The target was a bacterial aspartic protease of clan AA, or possibly a single domain of that protein. The site studied combined a stretch of β-strands with a neighbouring helix and loops, and the starting binder was a largely helical miniprotein of 88 residues. All structures and outcomes described here were computed, and none was measured.

Target sequence: MGLIYADIELANAKNGSLKSMVVKALVDTGAMTLCIPEHIAIQLQLQEIDKREVTAADERRHVVPYVGPVQIKFANRTCFTGALVIGESVLLGAVPMEDMDLVISPSGQTVTVNPKSPNIPSVVVK

Starting binder sequence: DDLDEELEEAMRNPLFAAVFNGMLSSRRLRRFARRHPRRMRRLVRRFFERMEELLREGEDDEDRIKLRALFAFMDDWHRAARRAAARQ

Folding the sequences together gives this model.
């Protein structure tokens, strides 16, 4: 199975006047959360709300910024999450996939909204 | 009830309300709450306990306290849900 990508919209949920970004995210169900590169965190003006420990490729544990709140949109689905600031690619992890009820298509090449629930309304939060 | 009053005050924060209401739209979260009401109550209690812990640790940004506690709640819930699924 090759690499799977999804185009997702990221926004700073704290500041609705900032423009959102559409980014190409690598689907990585081995990661639990959204991961974003530093330049995206800066462009979206995301605030550090916590620090999280991750295990890097050198097998050492590192403490990285956890920023947010981030709003993610895909098709008619949305969720709110924090993001780890790490790496050079946007990674779409298992938690946001589950929160938006997204699945990998039967061909294993694309991400889709779960076909068993195609018409679930997006949550509107004011 | 103290939990109701604390939740009502937290919902006055627009960011907390946005994240909390987005969370409530999750079919998996609502299903978990119906199937495991005592576990859900414990998770909610830990959420408020964490807010108090953050205040005692010297955090003074009210928005940051609420968001840290809320995203920690989401992590705890996801962990609990995966454990329940693995036992079946």
């Amino acid at each position: 199975m090759g690499l799977i990508y999804a185009d997702i919209e990221l926004a700073n949920a704290k500041n609705g006047s900032l423009k959102s970004m559409v980014v190409k995210a690598l689907v990585d169900t081995g990661a639990m959360t959204l991961c974003i590169p530093e330049h995206i965190a800066i462009q979206l003006q995301l605030q550090e709300i916590d620090k999280r420990e991750v295990t890097a490729a050198d097998e050492r544990r590192h403490v990285v910024p956890y920023v947010g709140p981030v709003q993610i949109k895909f098709a008619n689905r949305t969720c709110f999450t924090g993001a780890l600031v790490i790496g050079e690619s946007v990674l779409l992890g298992a938690v946001p996939m589950e929160d938006m009820d997204l699945v990998i298509s039967p061909s294993g090449q694309t991400v889709t909204v779960n076909p068993k629930s195609p018409n679930i309304p997006s949550v509107v939060v004011k | 009830d103290d939990l109701d009053e604390e939740l009502e005050e937290a919902m006055r924060n627009p960011l907390f309300a946005a994240v909390f209401n987005g969370m409530l739209s999750s079919r998996r979260l609502r299903r978990f709450a119906r199937r495991h009401p005592r576990r859900m109550r414990r998770l909610v209690r830990r959420f408020f306990e964490r807010m108090e812990e953050l205040l005692r640790e010297g955090e003074d940004d009210e928005d940051r306290i609420k968001l840290r506690a809320l995203f920690a709640f989401m992590d705890d819930w996801h962990r609990a849900a995966r454990r329940a699924a693995a036992r079946q």

In the starting model, the binder's fifth helix lay against the target's Ile49, Tyr66 and Pro69, its second helix met the target's Phe80, and its third reached the acidic Glu98 and Asp101. Each variant was made from the baseline, the best design up to that point, and compared with it. All substitutions were in the binder.

The first variant, M40L, replaced a methionine in the fourth helix that had no lasting contact with the target. It came out ahead in the prediction and became the baseline. Leu40 made no lasting contact either, although the binder shifted on the site. The contacts did not explain the gain; leucine may have suited the binder's own helical packing.

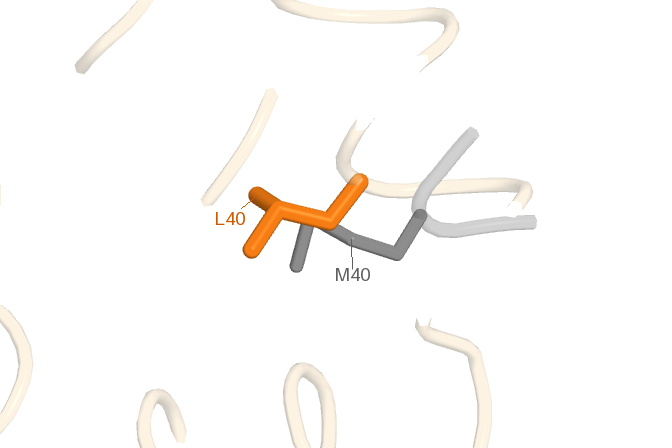
M40L, with the old binder overlaid on the new pose and no target residue near enough to draw; close-ups show old side chains in gray, new ones in orange and target residues in blue. Each close-up shows one of several predicted models, with close polar atoms joined by dashes; the text follows the consensus of the predictions, so the two can differ.

R68L and D75A were then combined in the fifth helix. Arg68 had rested on the target's Ile49 and hydrogen-bonded to its backbone, while Asp75 formed a salt bridge with the target's Arg52. The variant fell far behind, and the model could no longer place the binder reliably. Neither replacement could supply the polar interaction of its predecessor, but the two losses could not be weighed separately.

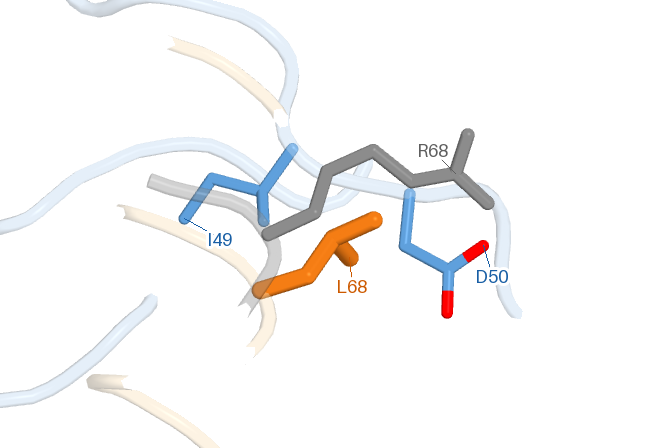
R68L beside the target's Ile49 and Asp50.

Another variant carried R30N, D63A, R64W and R68K. Arg30 had only grazed the target's Pro121, Asp63 had paired with its Lys14, and Arg64 and Arg68 had leaned on its Ile49 while hydrogen-bonding to the backbone of Glu48 and Ile49, respectively. This too finished far behind, with no dependable binding arrangement. Disturbing several polar residues along the strand edge was a plausible cause, though no single substitution could be blamed.

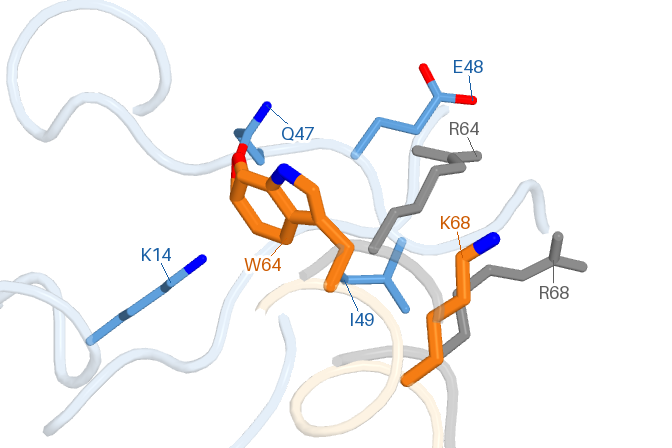
R64W and R68K with the target's Lys14, Gln47, Glu48 and Ile49.

L67G removed a side chain that had sat against the target's Lys14, Ile49 and Pro69. The prediction put it behind the baseline and left its position on the target uncertain. Glycine offers no side chain to cover a nonpolar patch and tends to destabilize helices, and either effect could have contributed.

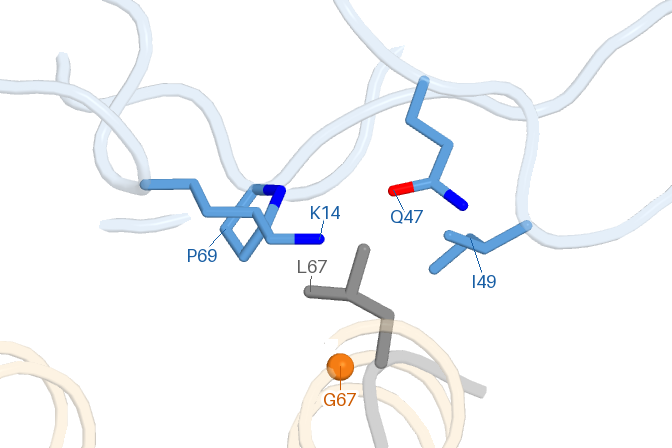
L67G near the target's Lys14, Gln47, Ile49 and Pro69.

R68Y and D75W put aromatic rings in place of the arginine that had engaged the target's Ile49 and the aspartate paired with its Arg52. The variant came out far behind, again without a trustworthy model of the complex. Since the leucine and alanine pair had also fared badly, bulk alone was an unlikely explanation. Both pairs removed the same charges, suggesting that at least one of the original side chains mattered.

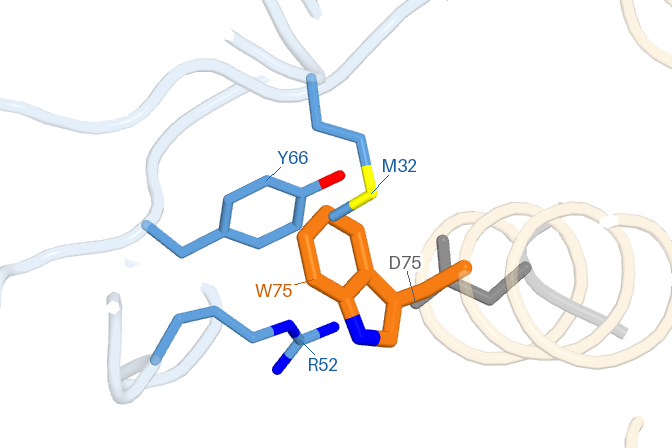
D75W among the target's Met32, Arg52 and Tyr66.

S26N altered the loop before the third helix, where the serine had lain against the target's Asp99. It came out far ahead in the prediction and was adopted. Asn26 touched both Glu98 and Asp99 and hydrogen-bonded to the latter, so the longer reach of its amide probably anchored the loop better. The binder's Arg64 and Arg68 meanwhile lost their hydrogen bonds to the target backbone, which suggested that those bonds were dispensable.

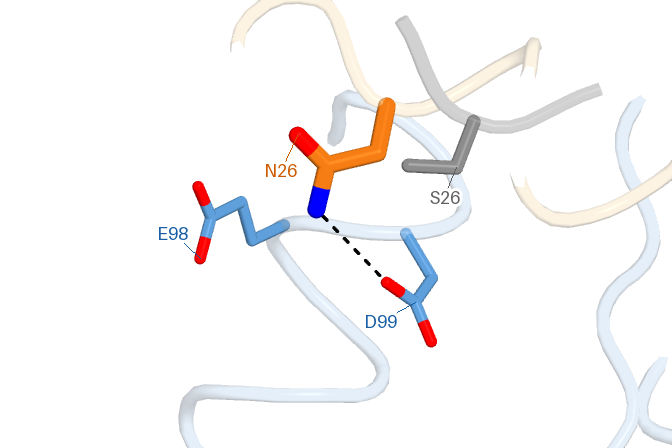
S26N next to the target's Glu98 and Asp99.

L29Y and R64L changed two residues with only glancing contacts, Leu29 with the target's Asp99 and Arg64 with its Gln47, Glu48 and Ile49. Together they ended far behind the new baseline. Tyr29 lay against Asp99 and hydrogen-bonded to it, while Leu64 remained marginal. However, the binder's Asn26 lost its hydrogen bond to Asp99 and its contact with Glu98, and Arg27 no longer rested on the target's Asp101. These losses, or the removal of a positive charge near the target's acidic strand, may have outweighed the new bond.

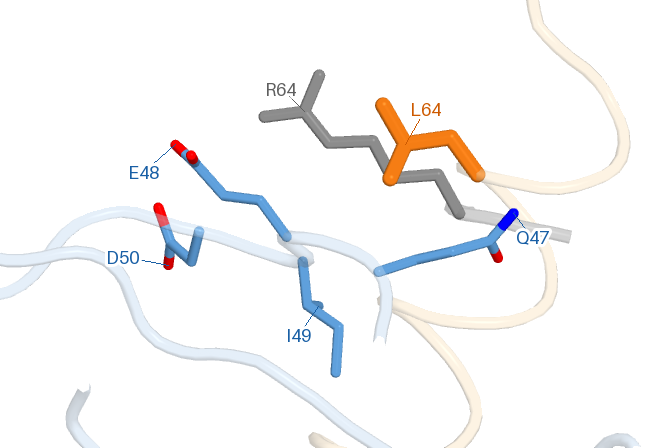
R64L alongside the target's Gln47, Glu48, Ile49 and Asp50.

A18S and L67T introduced hydroxyl groups where Ala18 had met the target's Phe80 and Leu67 its Ile49 and Pro69. The prediction placed this variant far behind. Ser18 merely brushed Phe80, and Thr67 kept Ile49 but not Pro69. New contacts from the binder's Leu15 to Lys14 and from Arg64 to the Glu48 backbone did not compensate, probably because both substitutions set polar groups against nonpolar surfaces.

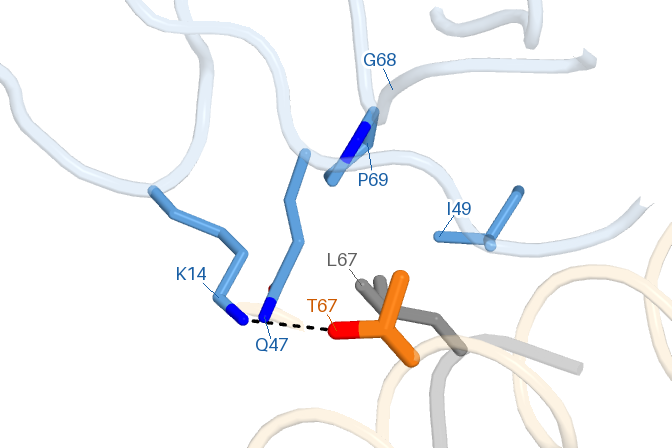
L67T with the target's Lys14, Gln47, Ile49, Gly68 and Pro69.

L7A, R41M, L67F and F71Q were tested together. Leu7 and Arg41 had no regular contact with the target, whereas Leu67 covered its Ile49 and Pro69, and Phe71 spanned its Ile49, Tyr66, Pro69, Thr81 and Gly82. The result lay far behind, and the binder's placement became unreliable. Exchanging such a broadly engaged ring for a polar glutamine was the most obvious suspect, although changes to the binder's own fold could not be excluded.

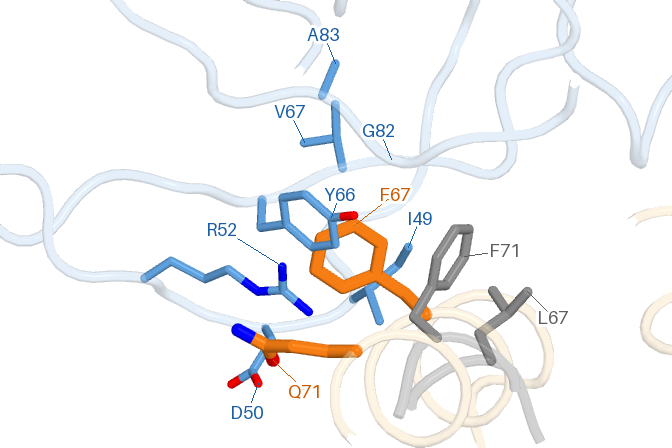
F71Q and L67F, with the variant overlaid on the earlier design's pose, near target residues including Ile49, Arg52, Tyr66 and Gly82.

The next variant combined V19L, R28Y, L29G and D75E. Val19 had touched the target's Phe80, Leu29 had skimmed its Asp99, and Arg28 and Asp75 had formed salt bridges with its Glu98 and Arg52. It came out behind. Leu19 and Glu75 preserved the earlier interactions and the binder's Arg64 settled onto Ile49, but Tyr28 touched Glu98 without pairing charges, Gly29 lost contact, and Arg27 let go of Asp101. Weaker charge pairing with the target's acidic patch offered a likely explanation.

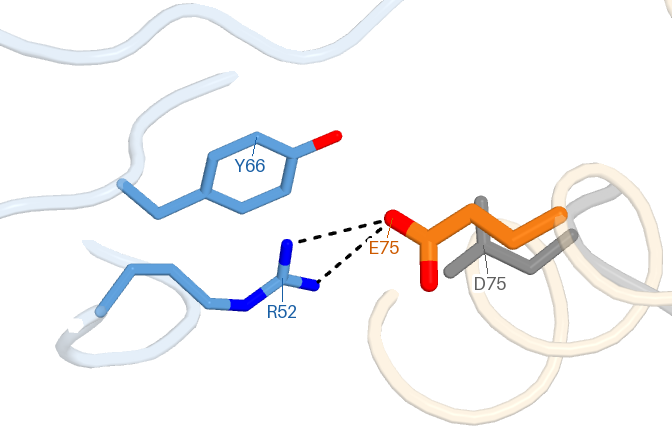
D75E facing the target's Arg52 and Tyr66.

V19A shortened the valine that rested on the target's Phe80, and the accompanying D60T changed a loop residue with no consistent target contact. The pair trailed the baseline by a wide margin. Ala19 scarcely reached Phe80, and Thr60 stayed off the target. The binder gained contacts with the target's Ile49, Asp50 and Pro118, but Asn26 slipped off Glu98 and Arg27 no longer lay on Asp101. Poorer coverage of Phe80 may have been responsible, as may an effect of Thr60 on the loop.

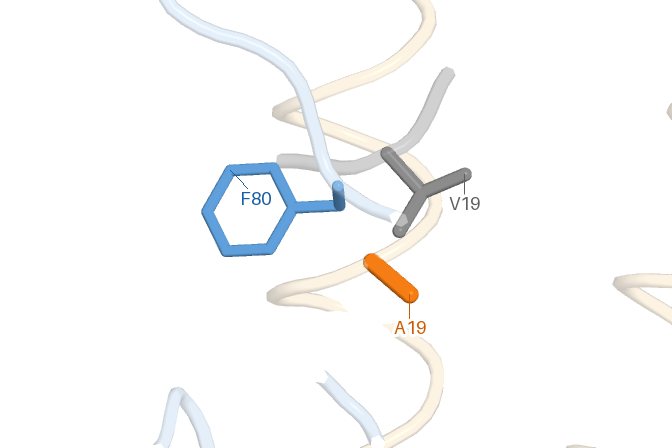
V19A opposite the target's Phe80.

D4L and L29R replaced Asp4, which had no stable contact with the target, and Leu29, which only just reached its Asp99. This variant came out ahead and was carried forward. Leu4 remained outside the interface, while Arg29 formed a salt bridge with Asp99. The binder also moved, gaining contacts with the target's Lys14, Ile49 and Asp50 and giving up others with Ile49, Gly82 and Asp101. A polar partner probably suited Asp99 better than leucine had, but a contribution from Leu4 remained possible.

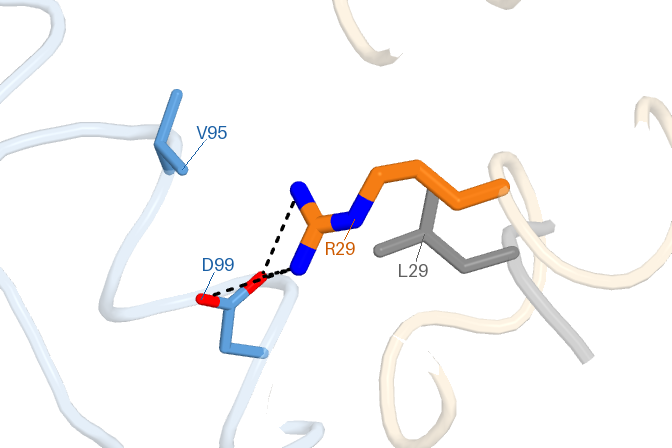
L29R with the target's Val95 and Asp99.

N13D, G22A, R29Y and H78R followed as a group. Asn13 and Gly22 had lacked persistent target contacts, Arg29 had paired with the target's Asp99, and His78 had rested on its Val95. The prediction put the variant ahead, and it became the baseline. Asp13 stayed clear of the target, Ala22 met Phe80, Tyr29 lay against Asp99 with a hydrogen bond, and Arg78 kept Val95 while forming a salt bridge with Asp99.

As the binder shifted, its Asn26 traded its former contacts for hydrogen bonds to the backbone of Glu98 and Asp99, Ser25 lost its bond to the Asp99 backbone, and Arg68 returned to Ile49. The gain may have come from covering more of Phe80 while giving Asp99 both a charged and a neutral partner, though no substitution was isolated. Tyr29 had now appeared in both a losing and a winning variant, so its value could not be judged apart from its companions.

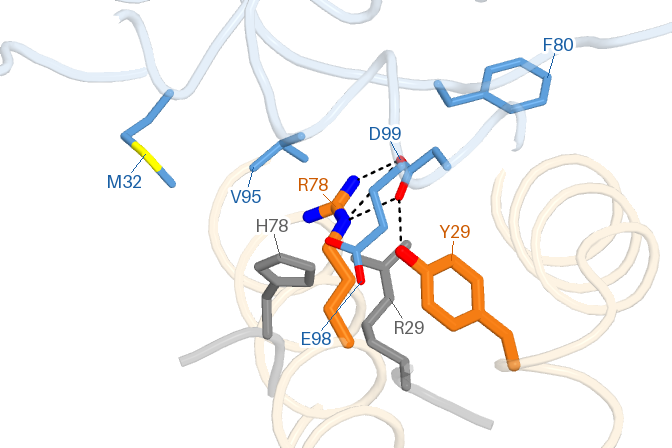
H78R and R29Y around the target's Met32, Phe80, Val95, Glu98 and Asp99.

R30K exchanged one basic residue for another at a position with no sustained target contact. The variant came out about level and was not retained. Lys30 likewise stayed off the target, as might be expected of a conservative change outside the interface.

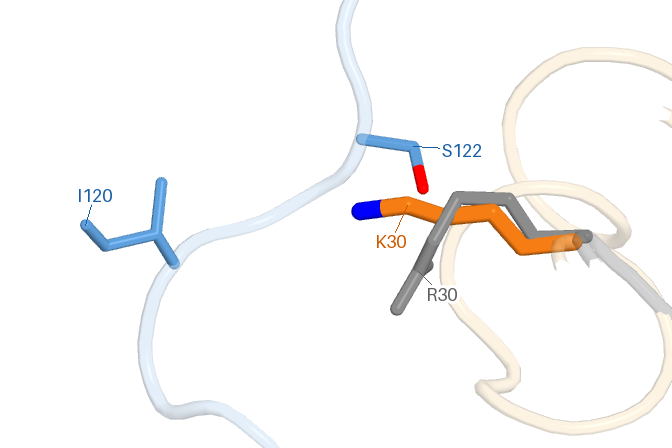
R30K in the vicinity of the target's Ile120 and Ser122.

L67F was then made alone, enlarging the residue that covered the target's Ile49 and Pro69. It roughly tied with the baseline, so leucine was kept. Phe67 maintained both contacts and added the target's Lys14, which the binder's Asp63 also pressed against. The position apparently accepted either large nonpolar residue, making L67F a less likely cause of the earlier setback in which it had accompanied F71Q.

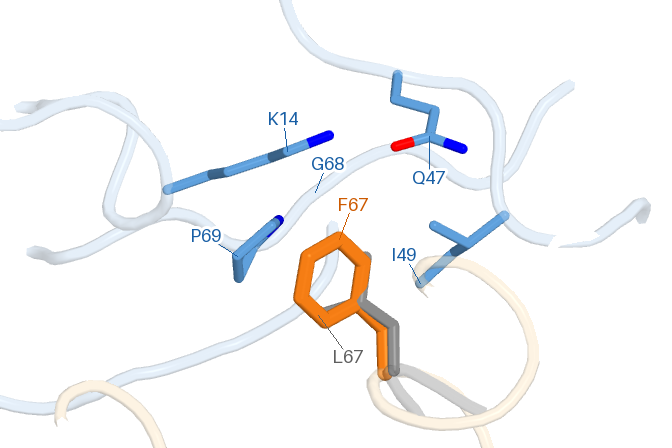
L67F against the target's Lys14, Gln47, Ile49, Gly68 and Pro69.

A22V enlarged the alanine that touched the target's Phe80. The prediction was essentially unchanged, and the baseline stood. Val22 reached the target's Thr78 and Cys79 as well as Phe80, but any benefit may have been offset by valine's weaker preference for helices.

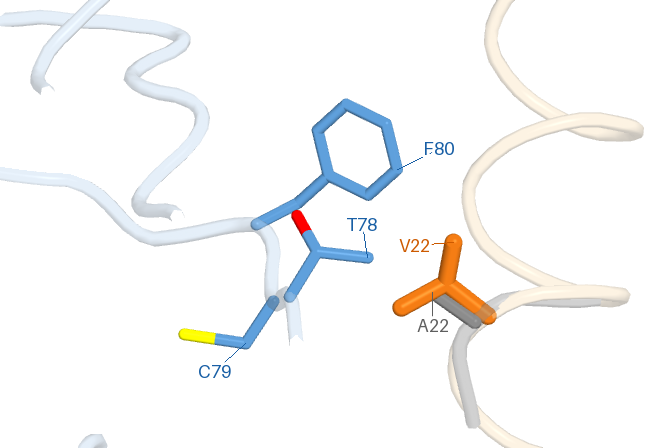
A22V beside the target's Thr78, Cys79 and Phe80.

N21I, A22Y, Y29K and R30V were introduced together. Asn21 had brushed the target's Val124, Ala22 had met its Phe80, Tyr29 had hydrogen-bonded to its Asp99, and Arg30 had made no regular contact. This variant dropped far behind. Ile21 grazed the target's Val123, Val30 made no steady contact, and Lys29 and the binder's Asp75 formed salt bridges with Asp99 and Arg52. Tyr22 lay along the target's Thr78, Cys79 and Phe80 and hydrogen-bonded to the backbone of Thr78 and Asp99, yet the binder's Ala18 lost Phe80. The bulky ring may have pushed the second helix out of place, although the other substitutions could have shared the cost.

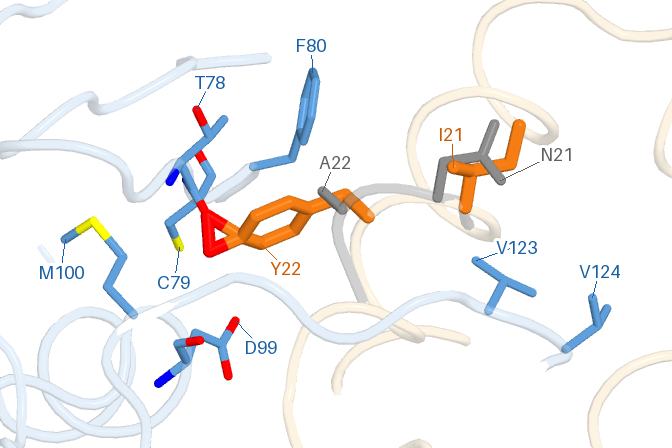
A22Y and N21I near target residues including Thr78, Phe80, Asp99, Val123 and Val124.

A18P, A22G, R64Q and F71I altered both alanines on the target's Phe80, the arginine on its Ile49, and the phenylalanine spanning its Ile49, Tyr66, Pro69, Thr81 and Gly82. The variant came out far behind in the prediction. Pro18 still touched Phe80, but Gly22 did not, and Gln64 hydrogen-bonded to the target's Glu48 backbone. Ile71 retained only Ile49, which the binder's Leu67 no longer reached. Reduced nonpolar coverage and two helix-disrupting residues in the second helix probably both counted against it.

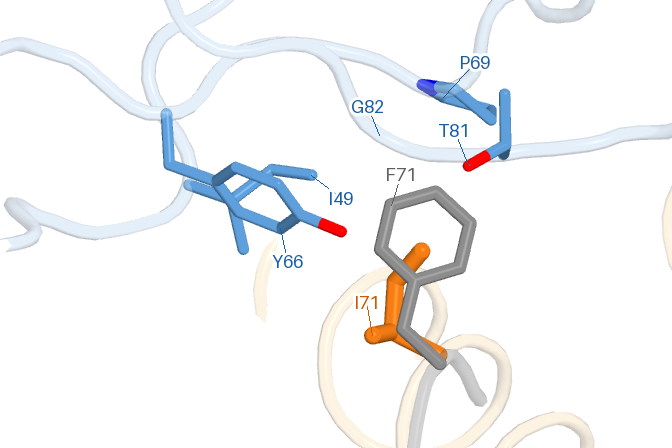
F71I among the target's Ile49, Tyr66, Pro69, Thr81 and Gly82.

The best design overall was therefore the baseline established by N13D, G22A, R29Y and H78R. Relative to the start, it carried D4L, N13D, G22A, S26N, L29Y, M40L and H78R, and it came out far ahead in the prediction, with a confidently modelled interface.

Final binder sequence: DDLLEELEEAMRDPLFAAVFNAMLSNRRYRRFARRHPRRLRRLVRRFFERMEELLREGEDDEDRIKLRALFAFMDDWRRAARRAAARQ

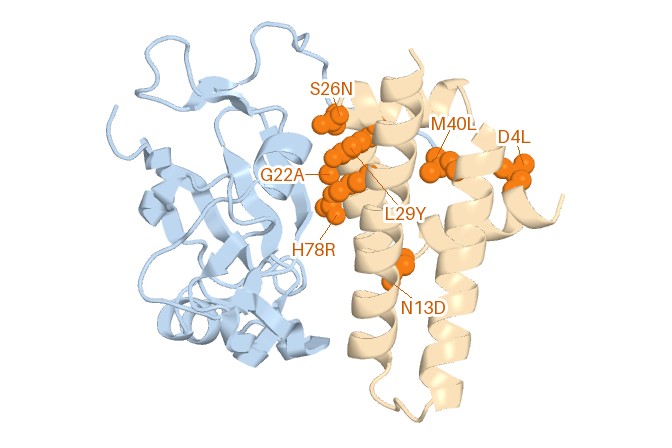
The whole final complex, with the target in pale blue, the binder in pale orange and the side chains that differ from the start as orange spheres.

Taken together, the predictions favored a binder that covered the target's nonpolar surfaces and supplied polar partners to its acidic patch. Around the target's Ile49, Tyr66 and Pro69, they favored an aromatic ring at binder position 71 and leucine or phenylalanine at 67. Against the target's Phe80, they favored compact nonpolar residues, namely the binder's Ala18, Val19 and either alanine or valine at 22. The target's Glu98, Asp99 and Asp101 were best served by the binder's Asn26, the clearest single gain, together with Arg27, Arg28, Arg78, Arg82 and a hydrogen-bond donor such as tyrosine or arginine at 29.

The predictions also supported keeping the binder's Asp63 opposite the target's Lys14, its Arg64 and Arg68 beside Ile49, and its Asp75, although these were only ever changed in combination. The changes to avoid, mostly on similarly indirect evidence, were glycine or proline in the contacting helices, smaller or polar residues over the nonpolar surfaces, and a bulky ring at binder position 22. Additional contacts did not by themselves improve predicted binding, particularly when established ones were lost.